Designing an antibody Fv against an Xre type transcriptional regulator

The target is an Xre type transcriptional regulator from the Rhizobium/Agrobacterium group, or possibly one domain of it.

Target sequence: MSRVKDDPSGNAVDVSTLKALSFQERLAIGLRRLKAERGLSNKDLAEQLGVSEAYMSQVTRAMRDVKLSTLDKMQREWNVIIEDLLRVTEDDLSRIEALKAHRGKKKAPETTS

Starting antibody Fv: VH: QVQLVQSGAEVKKPGESVKVSCKASGYTFTEHFIHWVRQAPGQGLEWMGWINIEIGYIQYNEKFKGRVTITADKSTSTAYMELSSLRSEDTAVYYCARGKLALDYWGQGTTVTVSS VL: DIQMTQSPSSLSASVGDRVTITCKASQNVKSFLAWYQQKPGKAPKLLISSATSLQSGVPSRFSGSGSGTDFTLTISSLQPEDFATYFCQQSMSLPPTFGQGTKVEIK

Structure prediction before any mutation:
């Protein structure tokens, strides 16, 4: 399958912003973008990937480390190029802010249980 | 009550452009996508693209790359589809439809006839 | 693109008949399958989403089944208003694609 690629590099964020993002956070940002672009819920993504909604929720909040083989599965099942999924651009700035605000709140309750 | 009302029929010549409007009412316009789907006479349905109204993200069917432009105006709750460089095979009924995965409400359709 | 192939392309039936229409996807679409009804000169109307979920306001004589590549729309007791063309549509992969349609006609 071929996709329309107008600008594969997009509007890159500065290096200091990228270095502040773990790969779990970059994946979470990419998944939030994918959900918005395709109109998908965590339930939809979970079904497509063959995982639980709880697992998908944890991944989209950067609260779960995934195996490299899971990245292979994501690429295959969602028909994405994983490098594009992980690429953070200036179009993602609001997603970066939302993730950081959400992670701050959820991280505290998550650690007590 | 959800309603999608499209602009009227158009007759065009090859090489011209057509712009079809789709006015939405009865729901929060930004909470749903608007899709464009066409149907040539006696043929099946062909998806042209969607717009995520809330964020302005647009996905096109690669088949129409470079000829289709999808836009929306949040202030009037109206989506638009413009098809340029028209050919006779573009003669079809053009539908707007609401939804994300499944399309739960459809406009009445706009007939576009392209003839020389 | 994922091809959606419907069978049969047309059928003739009487009021009260049980009608079955099948839809086959060229690739696994899991449960990302919808069914639409279209009458002449009208827009399609959503009947079933997610392979089996009946849309609000759609009569219970309509049901959907299947997953993966093979799907079925069943009308348990055909009514006069059900004479129409029926389409399946996958939403697993871009672009969403439709079956070629099945025309249900009066015998």
């Amino acid at each position: 399958m071929s996709r329309v690629k107008d600008d594969p590099s997009g509007n890159a964020v500065d290096v200091s912003t990228l270095k502040a993002l773990s790969f779990q956070e970059r994946l979470a940002i990419g998944l939030r973008r994918l959900k918005a672009e395709r109109g998908l819920s965590n339930k939809d993504l979970a079904e497509q990937l063959g995982v639980s909604e709880a697992y998908m929720s944890q991944v989209t909040r950067a609260m779960r480390d995934v195996k490299l083989s899971t990245l292979d599965k994501m690429q295959r099942e969602w028909n994405v190029i994983i490098e594009d999924l992980l690429r953070v651009t200036e179009d993602d700035l609001s997603r970066i802010e939302a993730l950081k605000a959400h992670r701050g709140k959820k991280k505290a309750p998550e650690t007590t249980s | 009550q959800v309603q999608l009302v499209q602009s009227g029929a158009e007759v065009k010549k090859p090489g011209e452009s057509v712009k079809v409007s789709c006015k939405a009412s009865g729901y929060t316009f930004t909470e749903h996508f608007i899709h464009w789907v066409r149907q040539a006479p006696g043929q099946g349905l062909e998806w042209m693209g969607w717009i995520n109204i809330e964020i302005g993200y647009i996905q096109y069917n690669e088949k129409f790359k470079g000829r289709v432009t999808i836009t929306a105006d949040k202030s009037t709750s109206t989506a638009y589809m413009e098809l340029s460089s028209l050919r006779s095979e573009d003669t079809a009924v053009y539908y707007c439809a609401r939804g994300k995965l499944a399309l739960d409400y459809w406009g009445q359709g706009t007939t576009v006839t392209v003839s020389s | 693109d994922i091809q959606m192939t419907q069978s049969p392309s047309s059928l003739s039936a009487s009021v009260g008949d049980r009608v079955t229409i099948t839809c086959k996807a060229s690739q696994n679409v899991k449960s990302f399958l919808a069914w639409y009804q279209q009458k002449p000169g009208k827009a399609p109307k959503l009947l079933i989403s997610s392979a089996t979920s009946l849309q609000s306001g759609v009569p219970s004589r309509f049901s959907g089944s299947g997953s993966g590549t093979d799907f079925t729309l069943t009308i348990s007791s055909l009514q006069p208003e059900d004479f129409a063309t029926y389409f399946c549509q996958q939403s697993m992969s871009l672009p969403p694609t439709f079956g070629q349609g099945t025309k249900v006609e009066i015998k």

The site is a largely helical, polar surface. The starting heavy chain covers target Ala36, Glu37 and Arg38 and the adjoining loop residues Gly39 and Leu40, while the light chain meets target Asp44, Glu47 and Gln48. Numbering runs sequentially along each chain and follows no antibody scheme. All structures and outcomes here are predictions from modeling, and none has been tested by experiment.

1. Modeling suggests that, with asparagine in place of light-chain Ser93, the binder gains affinity over the starting design. This CDR-L3 serine has no lasting contact with the target, and asparagine only grazes target Glu77. The longer amide may reach the surface more easily, but so faint a contact hardly explains the gain. The swap is carried forward.

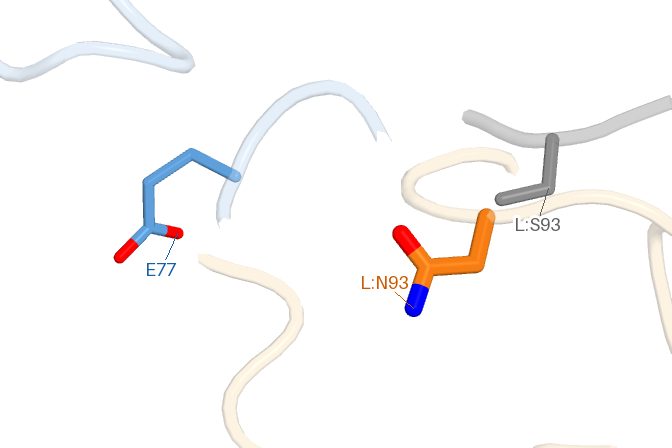
Asparagine (orange) in place of light-chain Ser93 (gray), with target Glu77 in blue. In every panel, a dashed line is a polar contact in that particular model; the text goes by what most predictions agree on, which may be fewer bonds.

2. Checked in silico, arginine in place of heavy-chain Phe33 looks like a major downgrade from the best design so far. The CDR-H1 phenylalanine rests against target Arg38 and Gly39, whereas the variant cannot be placed reliably on the target. Losing a flat ring and bringing a positive charge near target Arg38 are both plausible causes. Phenylalanine stays.

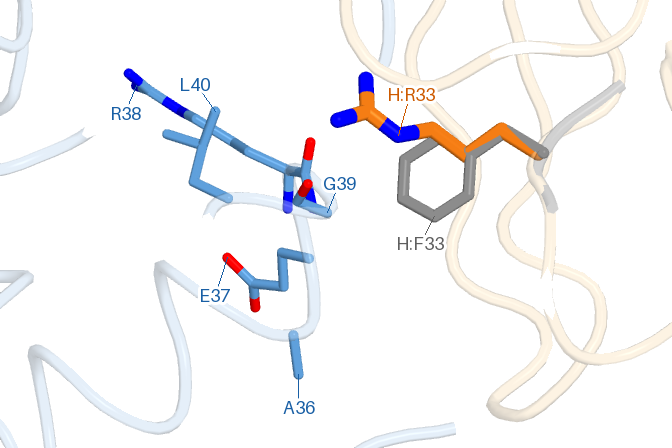
Arginine in place of heavy-chain Phe33, overlaid on the earlier pose beside target Ala36 through Leu40.

3. With glutamate in place of heavy-chain Gly56, the target is predicted to be engaged less well than by the best design so far. Neither residue holds a target contact from this CDR-H2 position, and heavy-chain Trp50 and Ile55 actually gain packing against target Glu37. The contacts do not explain the loss, although repulsion from that acidic target residue is conceivable. The swap is dropped.

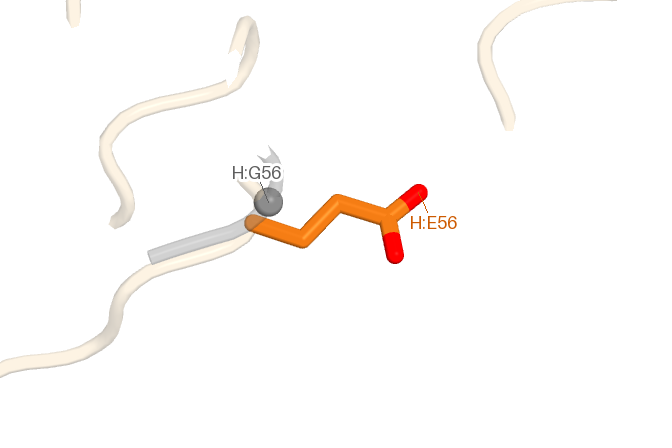
Glutamate in place of heavy-chain Gly56, with no target residue near enough to draw.

4. The variant with leucine in place of heavy-chain Gly56 is modeled to engage the target about as strongly as the best design so far. Leucine, like glycine, makes no persistent contact. There seems to be room for a side chain here, which suggests that glutamate's difficulty is its charge more than its size. Glycine is retained.

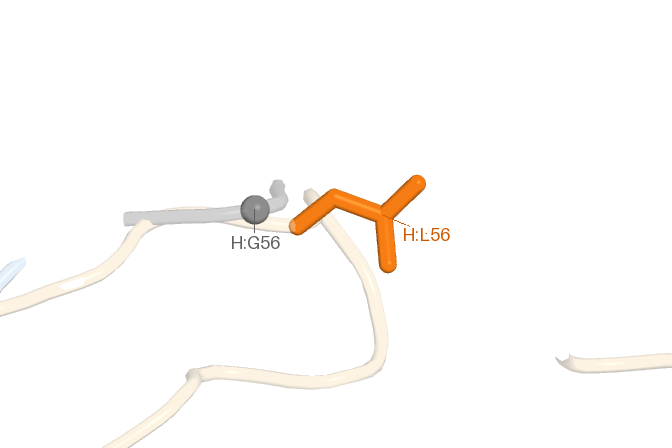
Leucine in place of heavy-chain Gly56, with no target residue within drawing range.

5. With lysine in place of heavy-chain Leu101 and tyrosine in place of light-chain Met92, predicted affinity comes out ahead of the best design so far. In CDR-H3, lysine preserves leucine's packing against target Leu40 and adds packing and a salt bridge with target Asp44, as suits a hydrocarbon stem with a charged tip. In CDR-L3, tyrosine lies against target Gln48 as methionine does, but also forms hydrogen bonds with that residue and with target Glu77. Either swap or both could supply the gain, and both are kept.

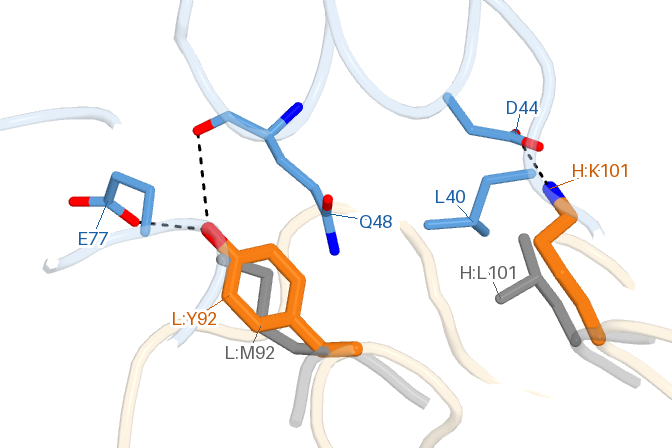
Lysine in place of heavy-chain Leu101 and tyrosine in place of light-chain Met92, with target Leu40, Asp44, Gln48 and Glu77.

6. Judged against the best design so far, glycine in place of heavy-chain Asn52 together with serine in place of light-chain Asn93 confers greatly diminished predicted binding. Beforehand, the CDR-H2 asparagine hydrogen-bonds to the backbone of target Ala36, and the CDR-L3 asparagine brushes target Glu77, Trp78 and Asn79. Afterward, no dependable arrangement of the complex emerges. Glycine cannot supply a side-chain hydrogen bond and may loosen its loop, but its effect is not isolated. Neither swap is kept.

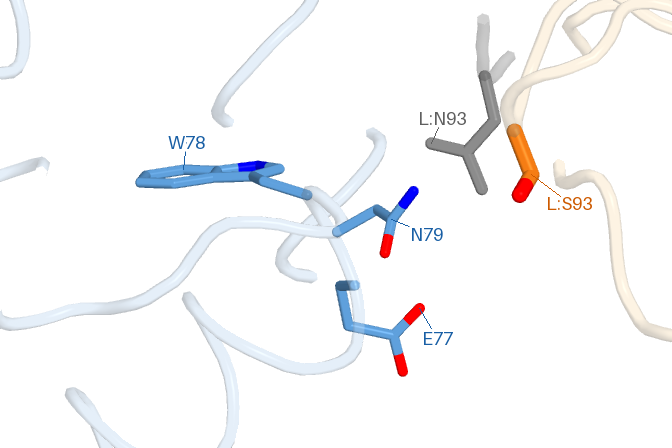
Serine in place of light-chain Asn93, with target Glu77, Trp78 and Asn79.

7. Modeling suggests that, with serine in place of light-chain Phe32 and leucine in place of light-chain Asn93, the binder loses much affinity relative to the best design so far. The CDR-L1 ring spans target Asp44, Glu47 and Gln48, a stretch that serine is probably too small to cover. Leucine meanwhile removes a polar group near target Glu77. The variant's position on the target is uncertain, so neither explanation is established, and both swaps are discarded.

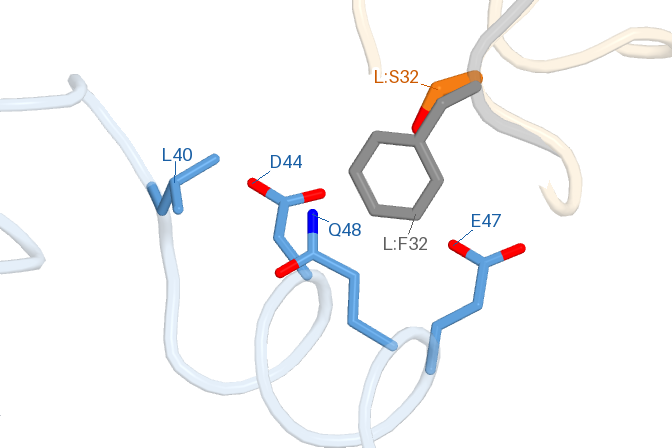
Serine in place of light-chain Phe32, with target Leu40, Asp44, Glu47 and Gln48.

8. Checked in silico again, now on the current best design, arginine in place of heavy-chain Phe33 looks like a severe downgrade. Phenylalanine here covers target Glu37, Arg38 and Gly39, and arginine once more leaves the complex without a trustworthy model. The gains made elsewhere apparently cannot make up for this swap, which is set aside.

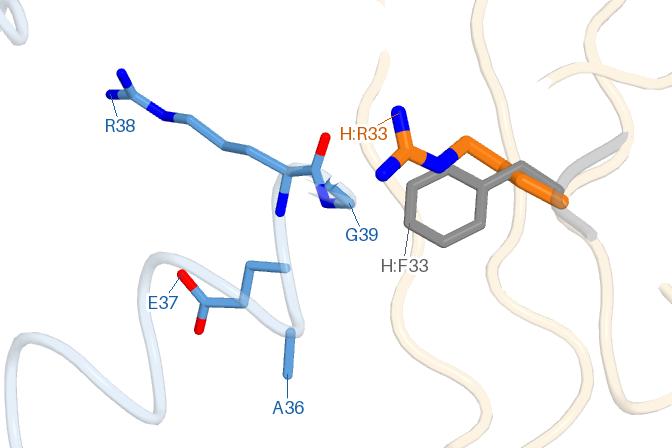
Arginine in place of heavy-chain Phe33, overlaid on the earlier pose beside target Ala36 through Gly39.

9. With proline in place of light-chain Leu94, the target is predicted to be engaged far better than by the best design so far. Leucine only skims target Arg38 and Asn79, whereas proline settles against Arg38. Next door, light-chain Asn93 gains hydrogen bonds to target Arg38 and the backbone of target Glu77, and packs against target Trp78. Proline restricts backbone rotation, so it may hold CDR-L3 in a shape that presents its neighbor well. The swap is carried forward.

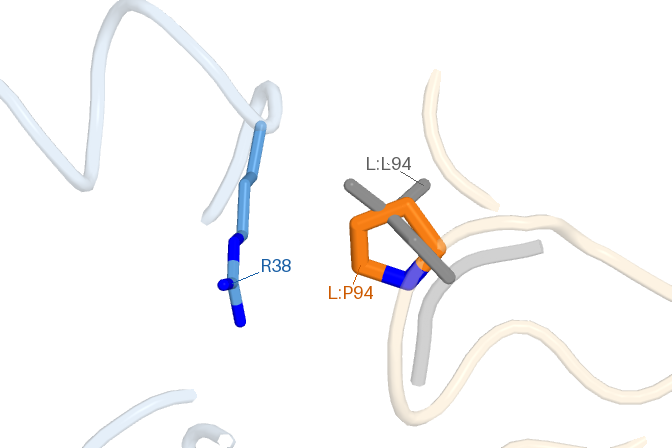
Proline in place of light-chain Leu94, with target Arg38.

10. The variant with phenylalanine in place of light-chain Tyr92 and serine in place of light-chain Asn93 is modeled to engage the target less strongly than the best design so far. Phenylalanine keeps the packing and its own backbone hydrogen bond with target Gln48 but, lacking a hydroxyl, loses the bonds to that residue's backbone and to target Glu77. Serine gives up asparagine's contacts and merely grazes target Asn79. A salt bridge from light-chain Lys30 to target Glu77 also disappears. The thinner polar network probably explains the loss, and the pair is dropped.

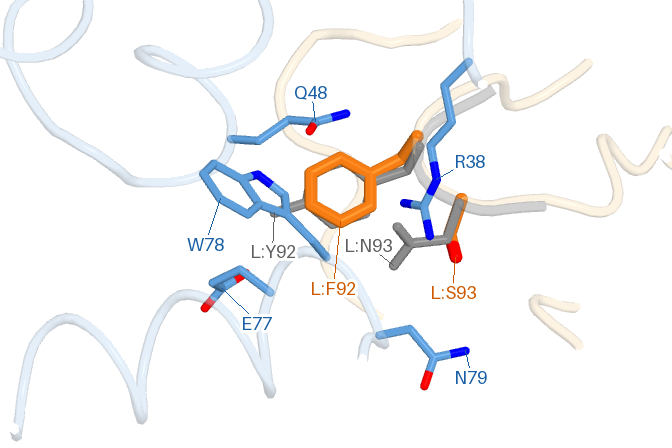
Phenylalanine and serine in place of light-chain Tyr92 and Asn93, with target Arg38, Gln48, Glu77, Trp78 and Asn79.

11. With leucine in place of heavy-chain Phe33, computed affinity comes out behind the best design so far. Close packing against target Glu37, Arg38 and Gly39 fades to a light touch. Heavy-chain Ile55 gains contact with target Glu37, but light-chain Asn93 loses its hold on target Arg38 and Trp78. Hydrophobicity alone seems insufficient where a broad ring fits, so phenylalanine remains.

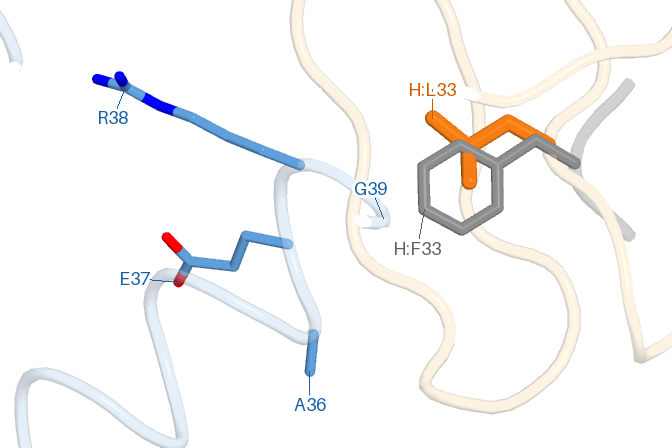
Leucine in place of heavy-chain Phe33, with target Ala36 through Gly39.

12. Judged against the best design so far, tyrosine in place of heavy-chain Lys100 together with asparagine in place of light-chain Phe32 confers much weaker predicted binding. The CDR-H3 lysine originally leans on target Gly39, and the phenylalanine on target Asp44, Glu47 and Gln48. The new complex is too uncertain for its contacts to be read. Added bulk at one position or lost ring surface at the other could be responsible, and neither swap is adopted.

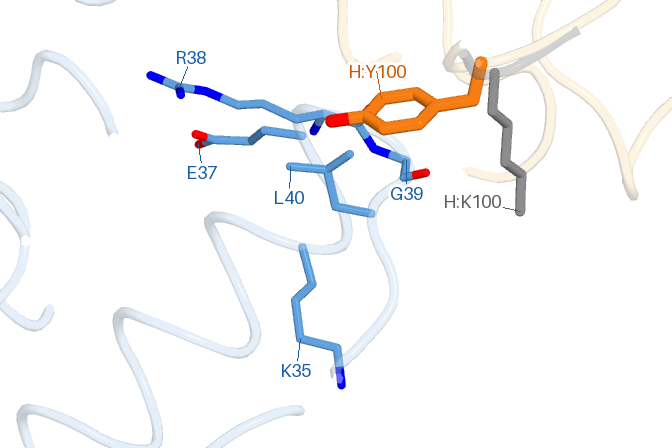
Tyrosine in place of heavy-chain Lys100, overlaid on the earlier pose beside target Lys35 and Glu37 through Leu40.

13. Modeling suggests that, with isoleucine in place of light-chain Phe32, affinity falls far below that of the best design so far. Isoleucine reaches target Glu47 and Gln48 but no longer Asp44. Other contacts go too: heavy-chain Lys101 with target Leu40, light-chain Asn93 with target Trp78, and a hydrogen bond from light-chain Ser31 to target Glu47. The ring may therefore help seat the wider interface, and it is retained.

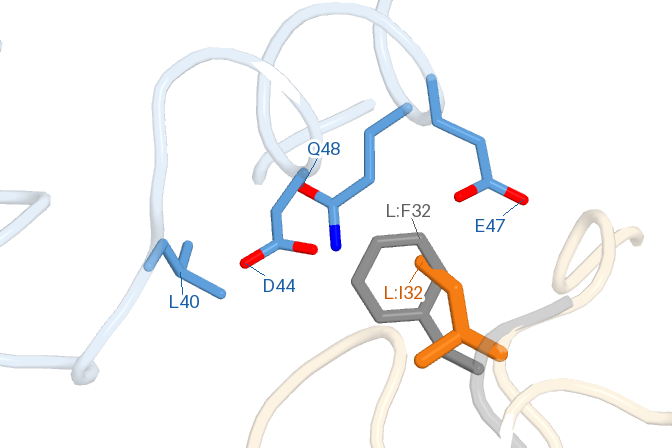
Isoleucine in place of light-chain Phe32, with target Leu40, Asp44, Glu47 and Gln48.

14. Checked in silico, leucine in place of light-chain Phe32 looks like a large downgrade from the best design so far. Of the ring's partners, leucine keeps only target Gln48, and new packing between light-chain Asn93 and target Asn79 does not compensate. Since differently branched aliphatic residues both fare badly, the reach and flatness of phenylalanine probably matter. The swap is rejected.

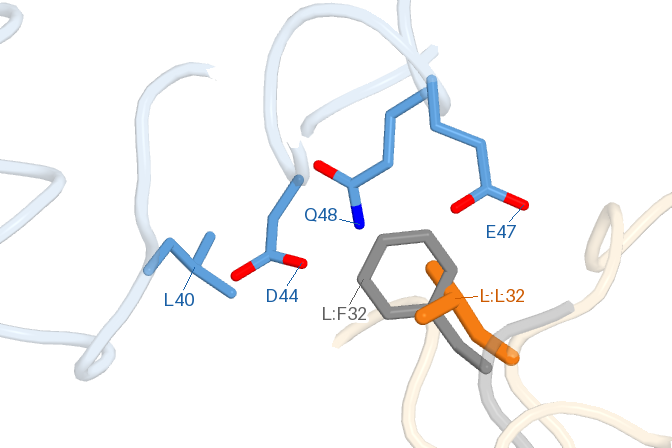
Leucine in place of light-chain Phe32, with target Leu40, Asp44, Glu47 and Gln48.

15. With tyrosine in place of heavy-chain Phe33 and leucine in place of light-chain Pro94, the target is predicted to be engaged far worse than by the best design so far. Tyrosine trades packing against target Glu37 for hydrogen bonds to the backbone of target Ala36 and Gly39, while leucine loses proline's contact with target Arg38. Heavy-chain Trp50 and light-chain Tyr92 lose hydrogen bonds to the target backbone, and heavy-chain Ile55 leaves target Ala36. Variant 9 suggests that removing proline is costly, so tyrosine's own effect remains unknown. Both swaps are dropped.

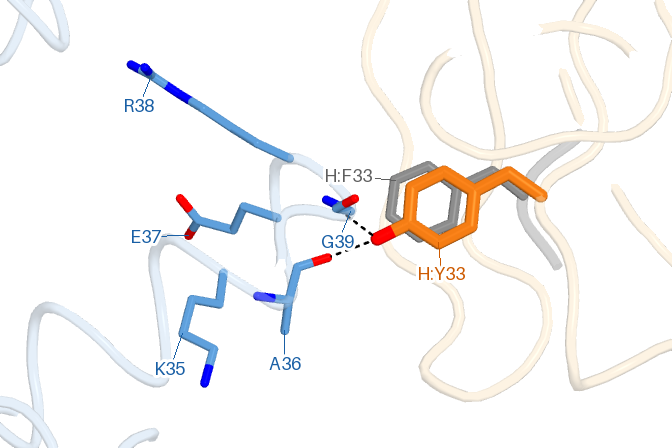
Tyrosine in place of heavy-chain Phe33, with target Lys35 through Gly39.

16. The variant with glycine in place of light-chain Tyr92 is modeled to engage the target much less strongly than the best design so far. Of tyrosine's contacts, only the hydrogen bond from its backbone to target Gln48 survives. The binder shifts, bringing light-chain Lys30 onto target Gln48 but parting light-chain Asn93 from target Arg38 and Trp78. The tyrosine side chain appears to help fix the binder's orientation, and it stays.

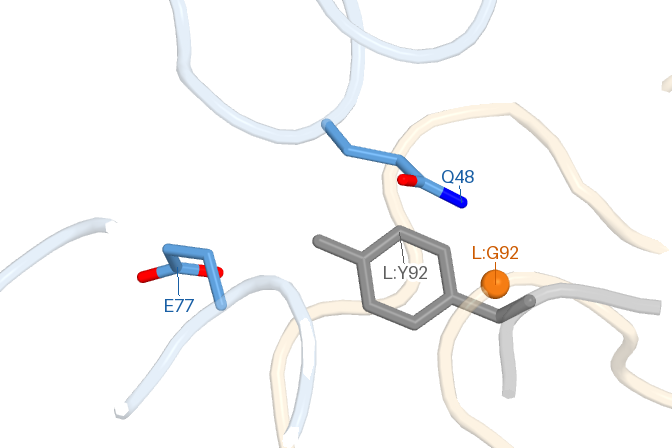
Glycine in place of light-chain Tyr92, with target Gln48 and Glu77.

17. With methionine in place of light-chain Tyr92 and serine in place of light-chain Asn93, predicted affinity comes out behind the best design so far. Methionine lies against target Gln48 and Glu77 and keeps its backbone hydrogen bond, but lacks those of tyrosine's side chain. Serine exchanges asparagine's contacts for a hydrogen bond to target Asn79, and the binder moves on the target. As in variant 10, the pair seems to disturb the polar network, and it is not kept.

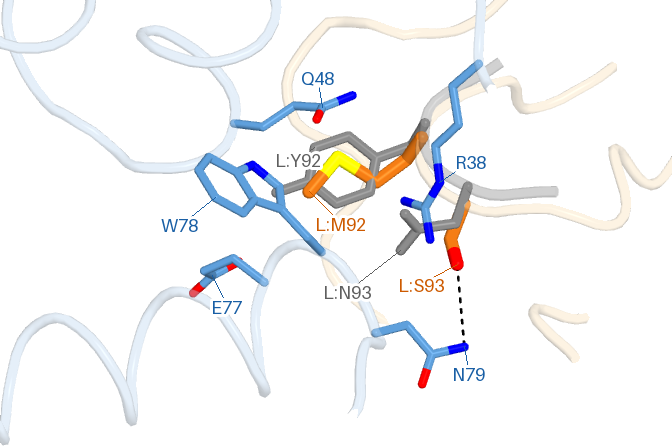
Methionine and serine in place of light-chain Tyr92 and Asn93, with target Arg38, Gln48, Glu77, Trp78 and Asn79.

18. Judged against the best design so far, glutamate in place of light-chain Phe32 confers sharply diminished predicted binding. No reliable placement is found for this variant. The swap removes the ring lying across target Asp44, Glu47 and Gln48 and offers that acidic patch a negative charge, so repulsion plausibly adds to lost packing. Phenylalanine is kept.

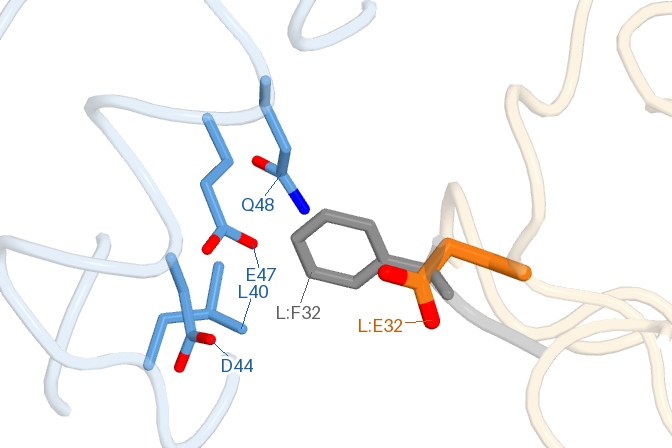
Glutamate in place of light-chain Phe32, with target Leu40, Asp44, Glu47 and Gln48.

The best design overall is variant 9, which has a confidently modeled interface and is predicted to bind far better than the start. It carries lysine in place of heavy-chain Leu101, and tyrosine, asparagine and proline in place of light-chain Met92, Ser93 and Leu94.

Final design: VH: QVQLVQSGAEVKKPGESVKVSCKASGYTFTEHFIHWVRQAPGQGLEWMGWINIEIGYIQYNEKFKGRVTITADKSTSTAYMELSSLRSEDTAVYYCARGKKALDYWGQGTTVTVSS VL: DIQMTQSPSSLSASVGDRVTITCKASQNVKSFLAWYQQKPGKAPKLLISSATSLQSGVPSRFSGSGSGTDFTLTISSLQPEDFATYFCQQSYNPPPTFGQGTKVEIK

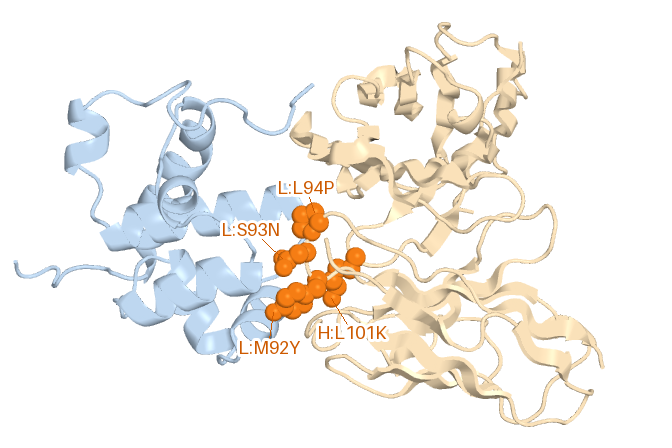
The final complex, with the target pale blue, the binder pale orange and side chains that differ from the start as orange spheres.

For this target, the predictions favor flat aromatic rings on both parts of the site, polar though it is: heavy-chain Phe33 over target Glu37, Arg38 and Gly39, and light-chain Phe32 across target Asp44, Glu47 and Gln48. In CDR-L3 they favor hydrogen-bonding side chains beside a constrained backbone. Light-chain Tyr92 links target Gln48 and Glu77, light-chain Asn93 meets target Arg38, Glu77 and Trp78, and light-chain Pro94 rests on target Arg38.

The favored design also answers the target's acidic residues with positive charge, pairing heavy-chain Lys101 with target Asp44 and light-chain Lys30 with target Glu77. It holds the target backbone through heavy-chain Trp50 and Asn52, although none of these four binder positions is tested alone.

The predictions argue against aliphatic or charged replacements for either phenylalanine, especially charges that match the nearby target residues. They also disfavor stripping the side chain from light-chain Tyr92, giving up light-chain Pro94, and putting glutamate in place of heavy-chain Gly56, even though that position makes no direct contact.